# A nanobody on the strands of a DUF6984 protein

The surface this nanobody covers is a set of neighbouring strands and adjoining loops on a DUF6984 family protein from Adhaeribacter. It offers aromatic rings, small aliphatic groups and polar side chains, including charges of both signs. All structures and binding outcomes here are computed predictions, and none comes from an assay.

The target: MEKRQLKPEEIKLIEKLLHDKPEAKKLLPQLRTVQVEELPDGGMGSLRFAGSNSPERRLGKEIAAQIGHDVDKVPITVSLRIDNFGDLYELDFWKVNFSPIRQLPEFK

The starting nanobody: EVQLVESGGGLVQAGGSLRLSCVASGITFDLIIYAWYRQPPGNERDWVATIFLDKQYHADSVKGRFTVSRDNAKNTLYLQMNSLEPEDTATYYCWDYSNKIWGQGTLVTVSS

Numbering runs sequentially along each chain, without an antibody numbering scheme. At the outset, the binder's framework Tyr37 and Trp47 lie against the target's Pro75, Trp94, Val96 and Phe98. CDR1 and CDR2 cover target Ala65 and Ile67, while CDR3 reaches target Arg81 and Asp92. Each candidate carries mutations in the binder and is compared with the parent sequence, the best design up to that point.

## CDR1 and CDR2 near target Ala65

We begin in CDR1 with Ile33→Gln, and predicted binding is reduced. The isoleucine packs against target Ala65, Ile67 and Thr77, whereas glutamine hydrogen-bonds to target Thr77, Ser79 and Arg81. The pose shifts, adding packing around target Trp94 but pulling binder Tyr97 off Thr77 and Ser79. In this setting, the new bonds apparently fail to repay what is displaced.

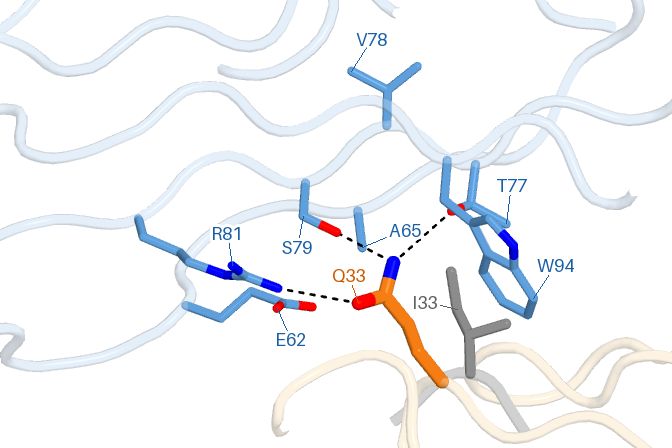
Ile33→Gln near target Thr77, Ser79 and Arg81, with the old side chain gray, the new one orange and target residues blue. The close-ups each come from a single predicted structure, whose polar contacts are dashed; the text counts only contacts that most of the models share.

Leu53→Tyr, in CDR2, is predicted to improve binding. The leucine has no consistent contact and the tyrosine only grazes target Ala65, so the contacts say little about why. Tyr53 enters the parent sequence.

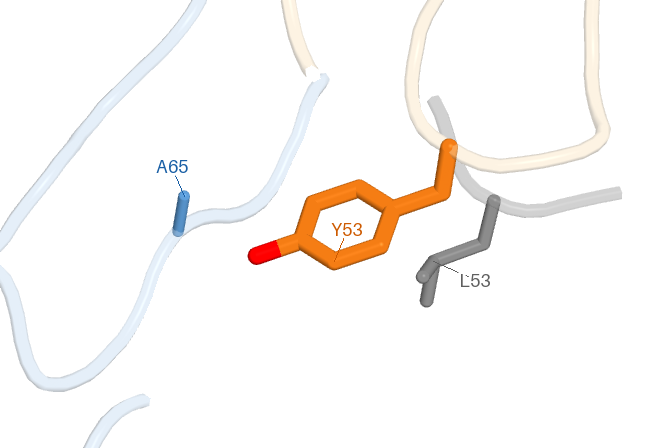
Leu53→Tyr beside target Ala65.

With Ile33→Val, the predicted effect is negative. In the updated parent, Ile33 rests on target Thr77, while valine, one carbon smaller, meets target Trp94 instead. That may be a poor exchange here.

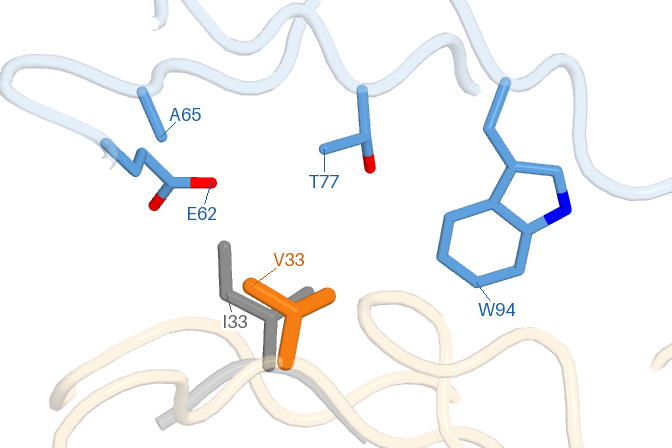
Ile33→Val with target Thr77 and Trp94.

## The polar patch around target Arg81

Lys100→Arg, in CDR3, gives a predicted loss. The lysine forms a salt bridge with target Asp92, close to the positive charge of target Arg81. Arginine keeps both relationships and adds a bridge to target Glu90. Its bulkier charged group may sit less comfortably beside Arg81, although the contacts alone would not suggest a loss.

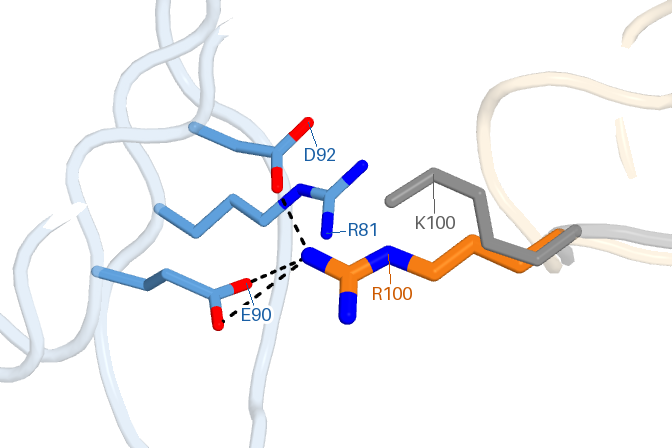
Lys100→Arg among target Arg81, Glu90 and Asp92.

Ile33→Lys is predicted to impair binding. In place of packing on target Thr77, lysine makes a salt bridge with target Glu62 and a hydrogen bond to Ser79, but brings its charge near target Arg81. Binder Tyr53 gains contacts, while binder Tyr97 loses its packing on Thr77 and Ser79. Repulsion and lost packing plausibly outweigh the additions.

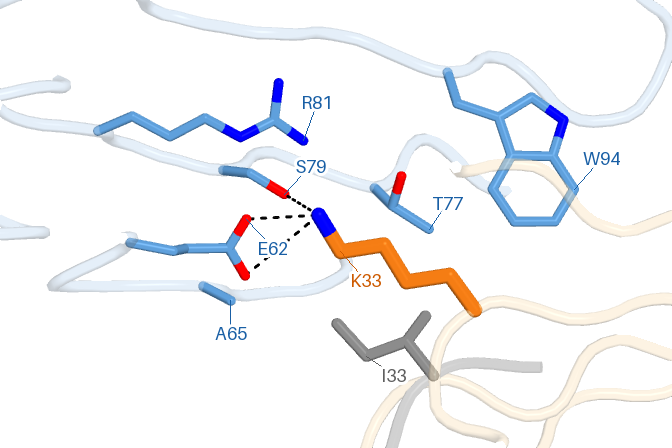
Ile33→Lys near target Glu62, Ser79 and Arg81.

After Tyr97→Pro, in CDR3, predicted binding is unchanged, and the parent stays. The tyrosine lies across target Thr77, Ser79, Asp92 and Trp94, hydrogen-bonding to Ser79 and Asp92. Proline retains only the Trp94 packing, while binder Ser98 gains a hydrogen bond to target Arg81. A side chain with many contacts can evidently be replaceable.

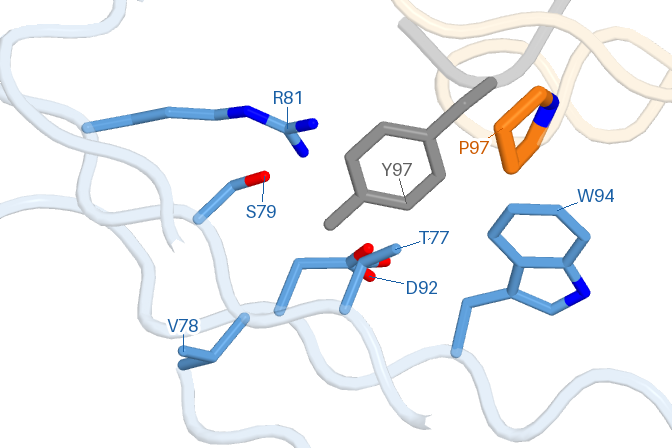
Tyr97→Pro with target Thr77, Ser79, Asp92 and Trp94.

## The CDR2 face

Thr50→Asn brings a large predicted loss. The threonine packs against target Trp94, and with asparagine the complex has no reliable predicted arrangement, so there are no new contacts to interpret. Perhaps a small, branched side chain suits the space beside that ring better than a polar amide.

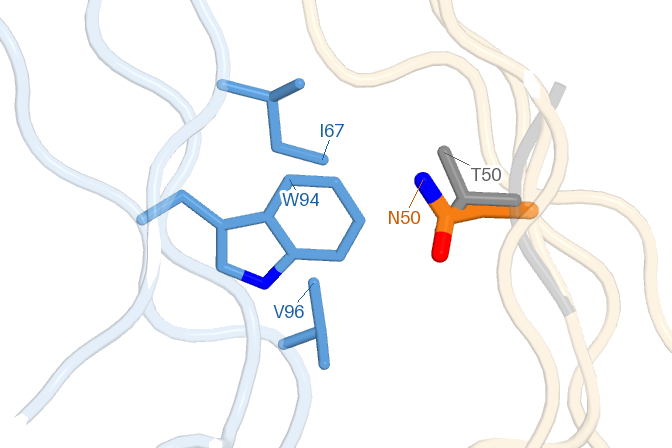
Thr50→Asn with target Ile67, Trp94 and Val96.

For Phe52→Pro, the predicted effect is strongly negative. The phenylalanine covers target Ala65, Gln66 and Ile67, whereas proline reaches only target Thr77. The pose moves, and binder Tyr97 loses packing. Proline both removes hydrophobic surface and constrains the backbone, and either could be responsible.

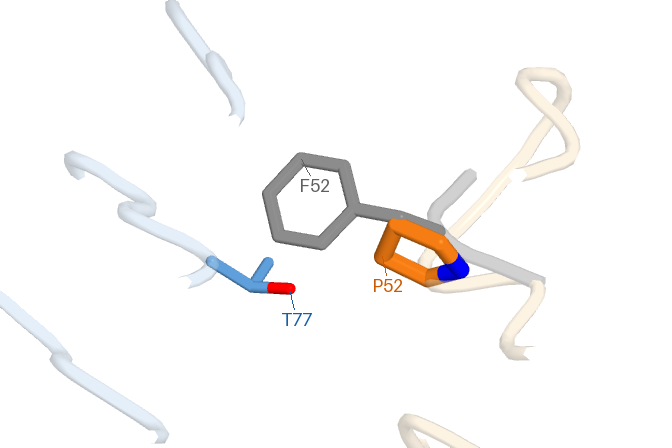
Phe52→Pro near target Thr77, with the old binder laid onto the new pose.

## CDR3 between target Arg81 and Trp94

Tyr97→Gln leaves predicted binding about the same and is not retained. Glutamine preserves a hydrogen bond to target Asp92 and packing on Trp94, but lets go of Thr77 and Ser79. New packing by binder Ile33 on target Trp94, and by binder Tyr53 on target Ala65, may compensate.

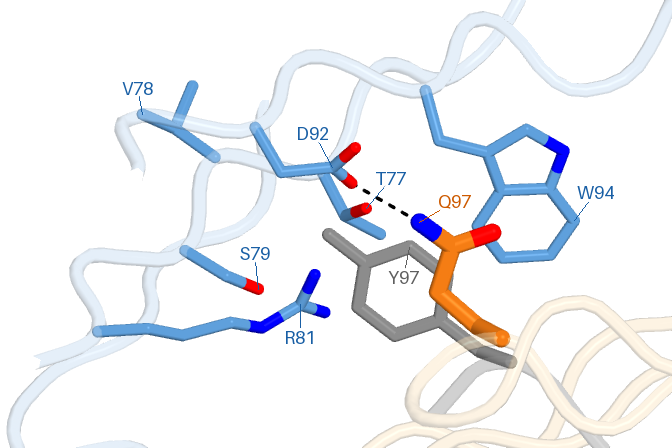
Tyr97→Gln with target Ser79, Asp92 and Trp94.

With Tyr97→Leu, predicted binding is reduced. Leucine packs on target Thr77 and Trp94 but cannot make the tyrosine's hydrogen bonds. Proline lacks them too, without a penalty, so their absence does not fully explain this result.

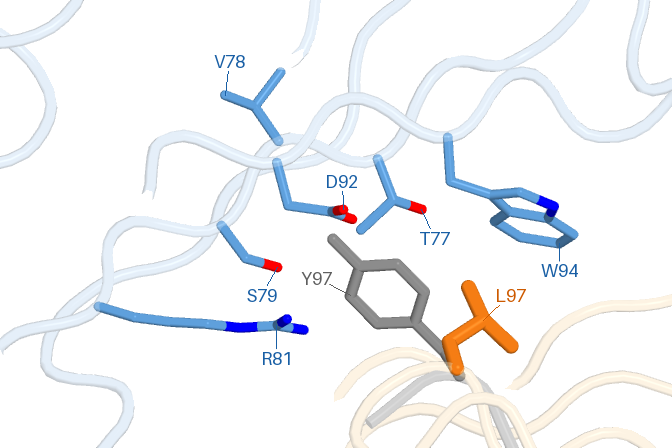
Tyr97→Leu with target Thr77, Asp92 and Trp94.

Tyr97→Glu + Ser98→Leu + Asn99→Ala yields a predicted gain. Glutamate keeps the packing on target Trp94 and forms a salt bridge with Arg81, though it lies near the like-charged Asp92. Where serine only brushed target Glu62 and Arg81, leucine packs against target Leu59 and Arg81. Position 99 has no lasting contact either way.

Elsewhere, binder Ile33 settles on target Trp94, and binder Tyr53 hydrogen-bonds to target Glu62 and packs on Ala65. Arginine offers both a charge and a hydrocarbon stem, so an acid paired with a leucine makes chemical sense, but we cannot credit any one mutation. All three join the parent sequence.

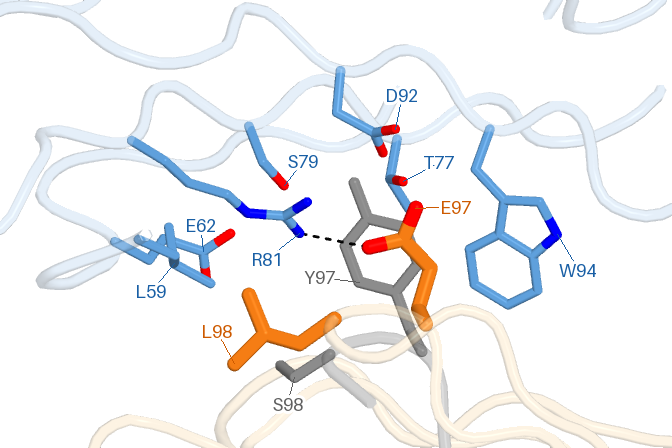
Tyr97→Glu and Ser98→Leu with target Leu59, Arg81, Asp92 and Trp94.

## The edge around target Glu62

Phe29→Leu + Ala35→Pro + Tyr53→Ile is predicted to impair binding severely. In CDR1, position 29 loses its packing on target Gly60 and Lys61, while position 35 still touches target Trp94. Isoleucine at 53 gives up both target Glu62 and Ala65, and binder Thr50 leaves Trp94. The cost could lie in these lost contacts or in backbone strain from proline.

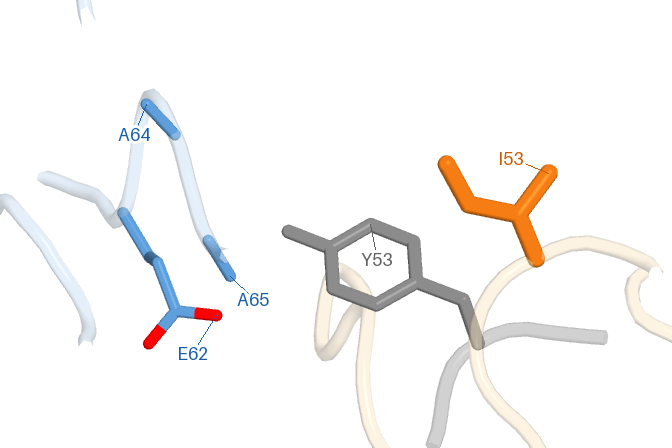
Tyr53→Ile beside target Glu62, Ala64 and Ala65.

For Ala35→Val + Tyr53→His + Leu98→Arg, predicted binding is greatly reduced. Valine stays on target Trp94, but histidine loses the bond to target Glu62 and scarcely reaches Ala65. Arginine at 98 gives up the leucine's packing on target Arg81 and only skims Leu59. A positive charge may be unwelcome there, though its share cannot be separated.

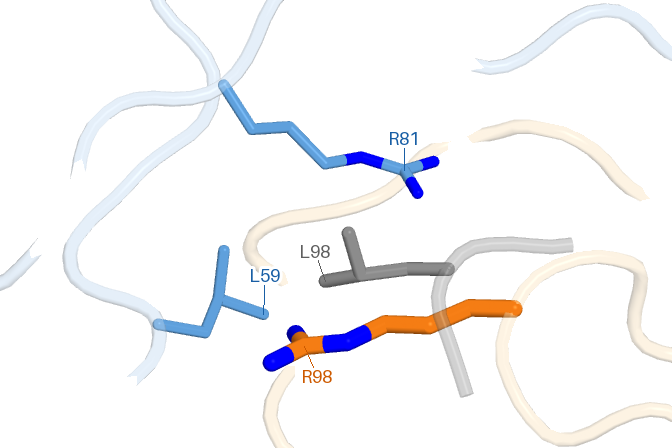
Leu98→Arg with target Leu59 and Arg81.

Tyr53→Trp has a negative predicted effect. Tryptophan still packs on target Ala65, but the hydrogen bond to target Glu62 disappears. This single mutation suggests that tyrosine's hydroxyl contributes something a larger ring cannot replace.

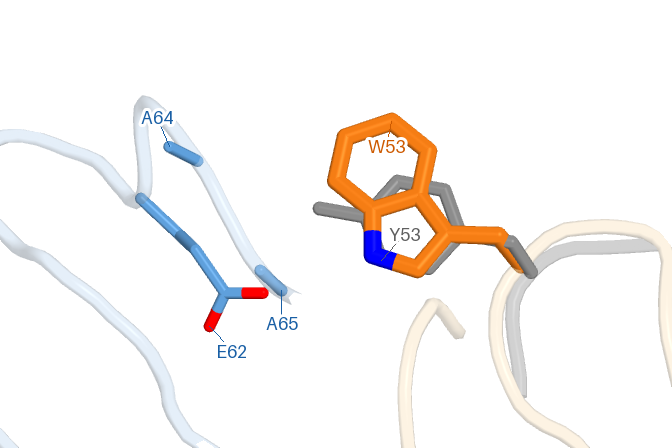
Tyr53→Trp beside target Glu62 and Ala65.

Now Ile33→Gln returns on the current parent, and predicted binding is improved. Isoleucine's packing on target Trp94 gives way to hydrogen bonds with target Glu62, Thr77 and Ser79. Binder Thr50 gains packing on target Val96, and the improvement comes despite binder Glu97 losing its salt bridge to target Arg81.

Why the reversal? Earlier, glutamine disrupted the contacts of binder Tyr97 with Thr77 and Ser79. With that tyrosine gone, the amide may be free to use these hydroxyls, although positions 53, 98 and 99 have changed too. Gln33 is carried forward.

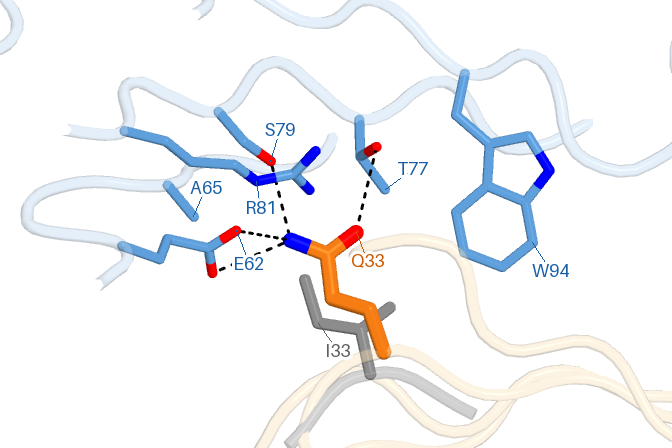
Ile33→Gln with target Glu62, Thr77, Ser79 and Trp94.

## Packing across the strands and loops

Phe52→Leu + Trp95→Met + Leu98→Ile leaves predicted binding essentially level, so the parent stands. Leucine at 52 keeps target Ala65, Gln66 and Thr77 but misses Ile67. Methionine keeps target Trp94 but misses Phe98, and isoleucine still packs on target Arg81. Binder Lys100 gains contact with Trp94, while Phe29 loses packing and Gln33 its bond to target Glu62. These hydrophobic replacements seem tolerable as a set.

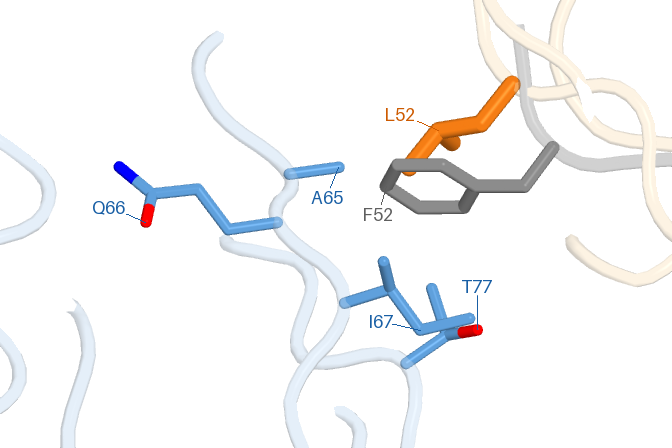
Phe52→Leu with target Ala65, Gln66, Ile67 and Thr77.

Thr50→Phe + Phe52→Tyr + Leu98→Gly produces a large predicted loss. Phenylalanine at 50 adds target Ile67 and Thr77 to its contacts, and tyrosine at 52 adds hydrogen bonds to the backbone of target Ala65 and Gln66. Yet glycine gives up the packing on target Arg81, and binder Tyr57 leaves target His69 and Pro75. Crowding in CDR2, a looser CDR3, or both may be responsible.

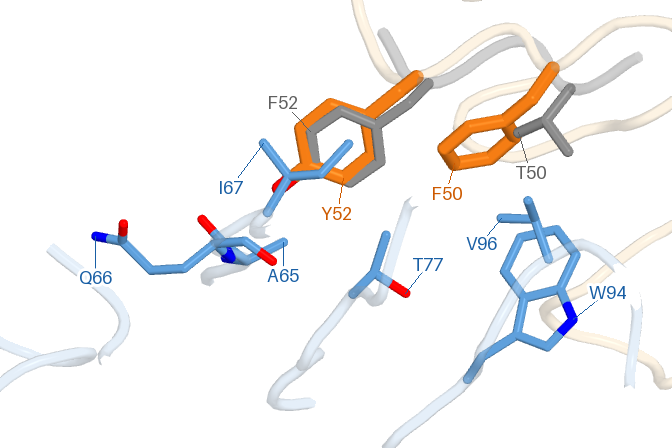
Phe52→Tyr and Thr50→Phe with target Ala65, Gln66, Ile67, Trp94 and Val96.

With Thr50→Ser + Tyr53→Leu + Leu98→Val, predicted binding is sharply reduced. All three side chains shrink. Serine hardly reaches target Trp94 and Val96, leucine keeps target Ala65 without the bond to Glu62, and valine only grazes target Leu59 and Arg81. Binder Phe29 and Tyr57 also lose contacts, suggesting a general loosening with no single identifiable cause.

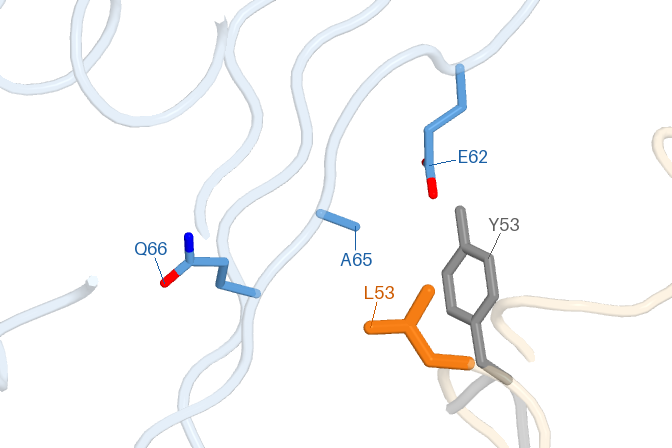
Tyr53→Leu beside target Glu62, Ala65 and Gln66.

Phe29→Met makes no appreciable difference to predicted binding, and phenylalanine stays. The ring spans target Leu59, Gly60 and Lys61, while methionine touches only Lys61. The broader coverage appears dispensable.

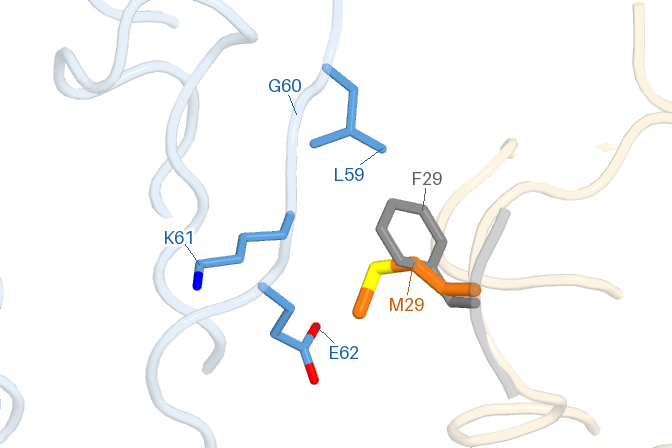
Phe29→Met with target Leu59, Gly60 and Lys61.

## The interface as a whole

The best design carries Ile33→Gln + Leu53→Tyr + Tyr97→Glu + Ser98→Leu + Asn99→Ala. Its predicted binding is greatly improved over the start, and its interface is modelled with confidence.

Its sequence: EVQLVESGGGLVQAGGSLRLSCVASGITFDLIQYAWYRQPPGNERDWVATIFYDKQYHADSVKGRFTVSRDNAKNTLYLQMNSLEPEDTATYYCWDELAKIWGQGTLVTVSS

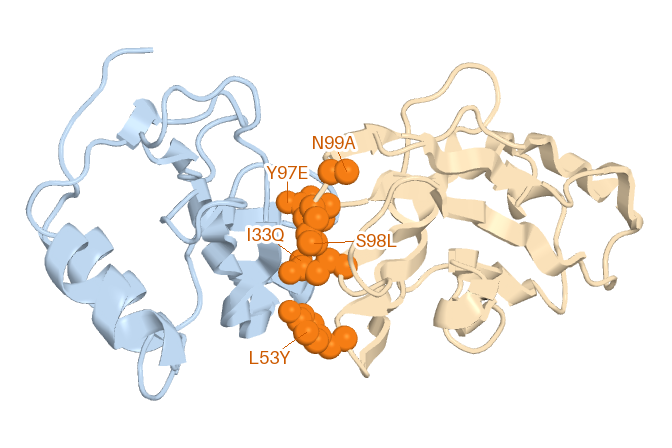
The whole final complex, with the target pale blue, the binder pale orange and side chains that differ from the start as orange spheres.

The predictions favor a binder that surrounds target Trp94, Val96 and Phe98 with close packing. Binder Ala35, Tyr37, Trp47, Thr50, Trp95 and Trp102 provide it, though the framework residues are never varied. Threonine is preferred at 50, where every candidate with a replacement fares much worse. Position 52 suits a sizeable hydrophobic side chain over target Ala65 and Gln66.

On the polar side, they favor tyrosine at binder position 53, reaching target Glu62, and glutamine at 33, bonding to Glu62, Thr77 and Ser79. That glutamine helps only in the later background, with glutamate at 97. Leucine at 98, or possibly isoleucine, suits the flank of target Arg81, and lysine at 100 pairs with target Glu90 and Asp92.

The predictions argue against proline at binder position 52, lysine at 33, leucine at 97 and arginine at 100. Tiny or positive side chains at 98 are also suspect, though they appear only in combinations. Above all, they favor side chains that fit alongside their neighbours, since an extra salt bridge or hydrogen bond repeatedly fails to bring a predicted gain.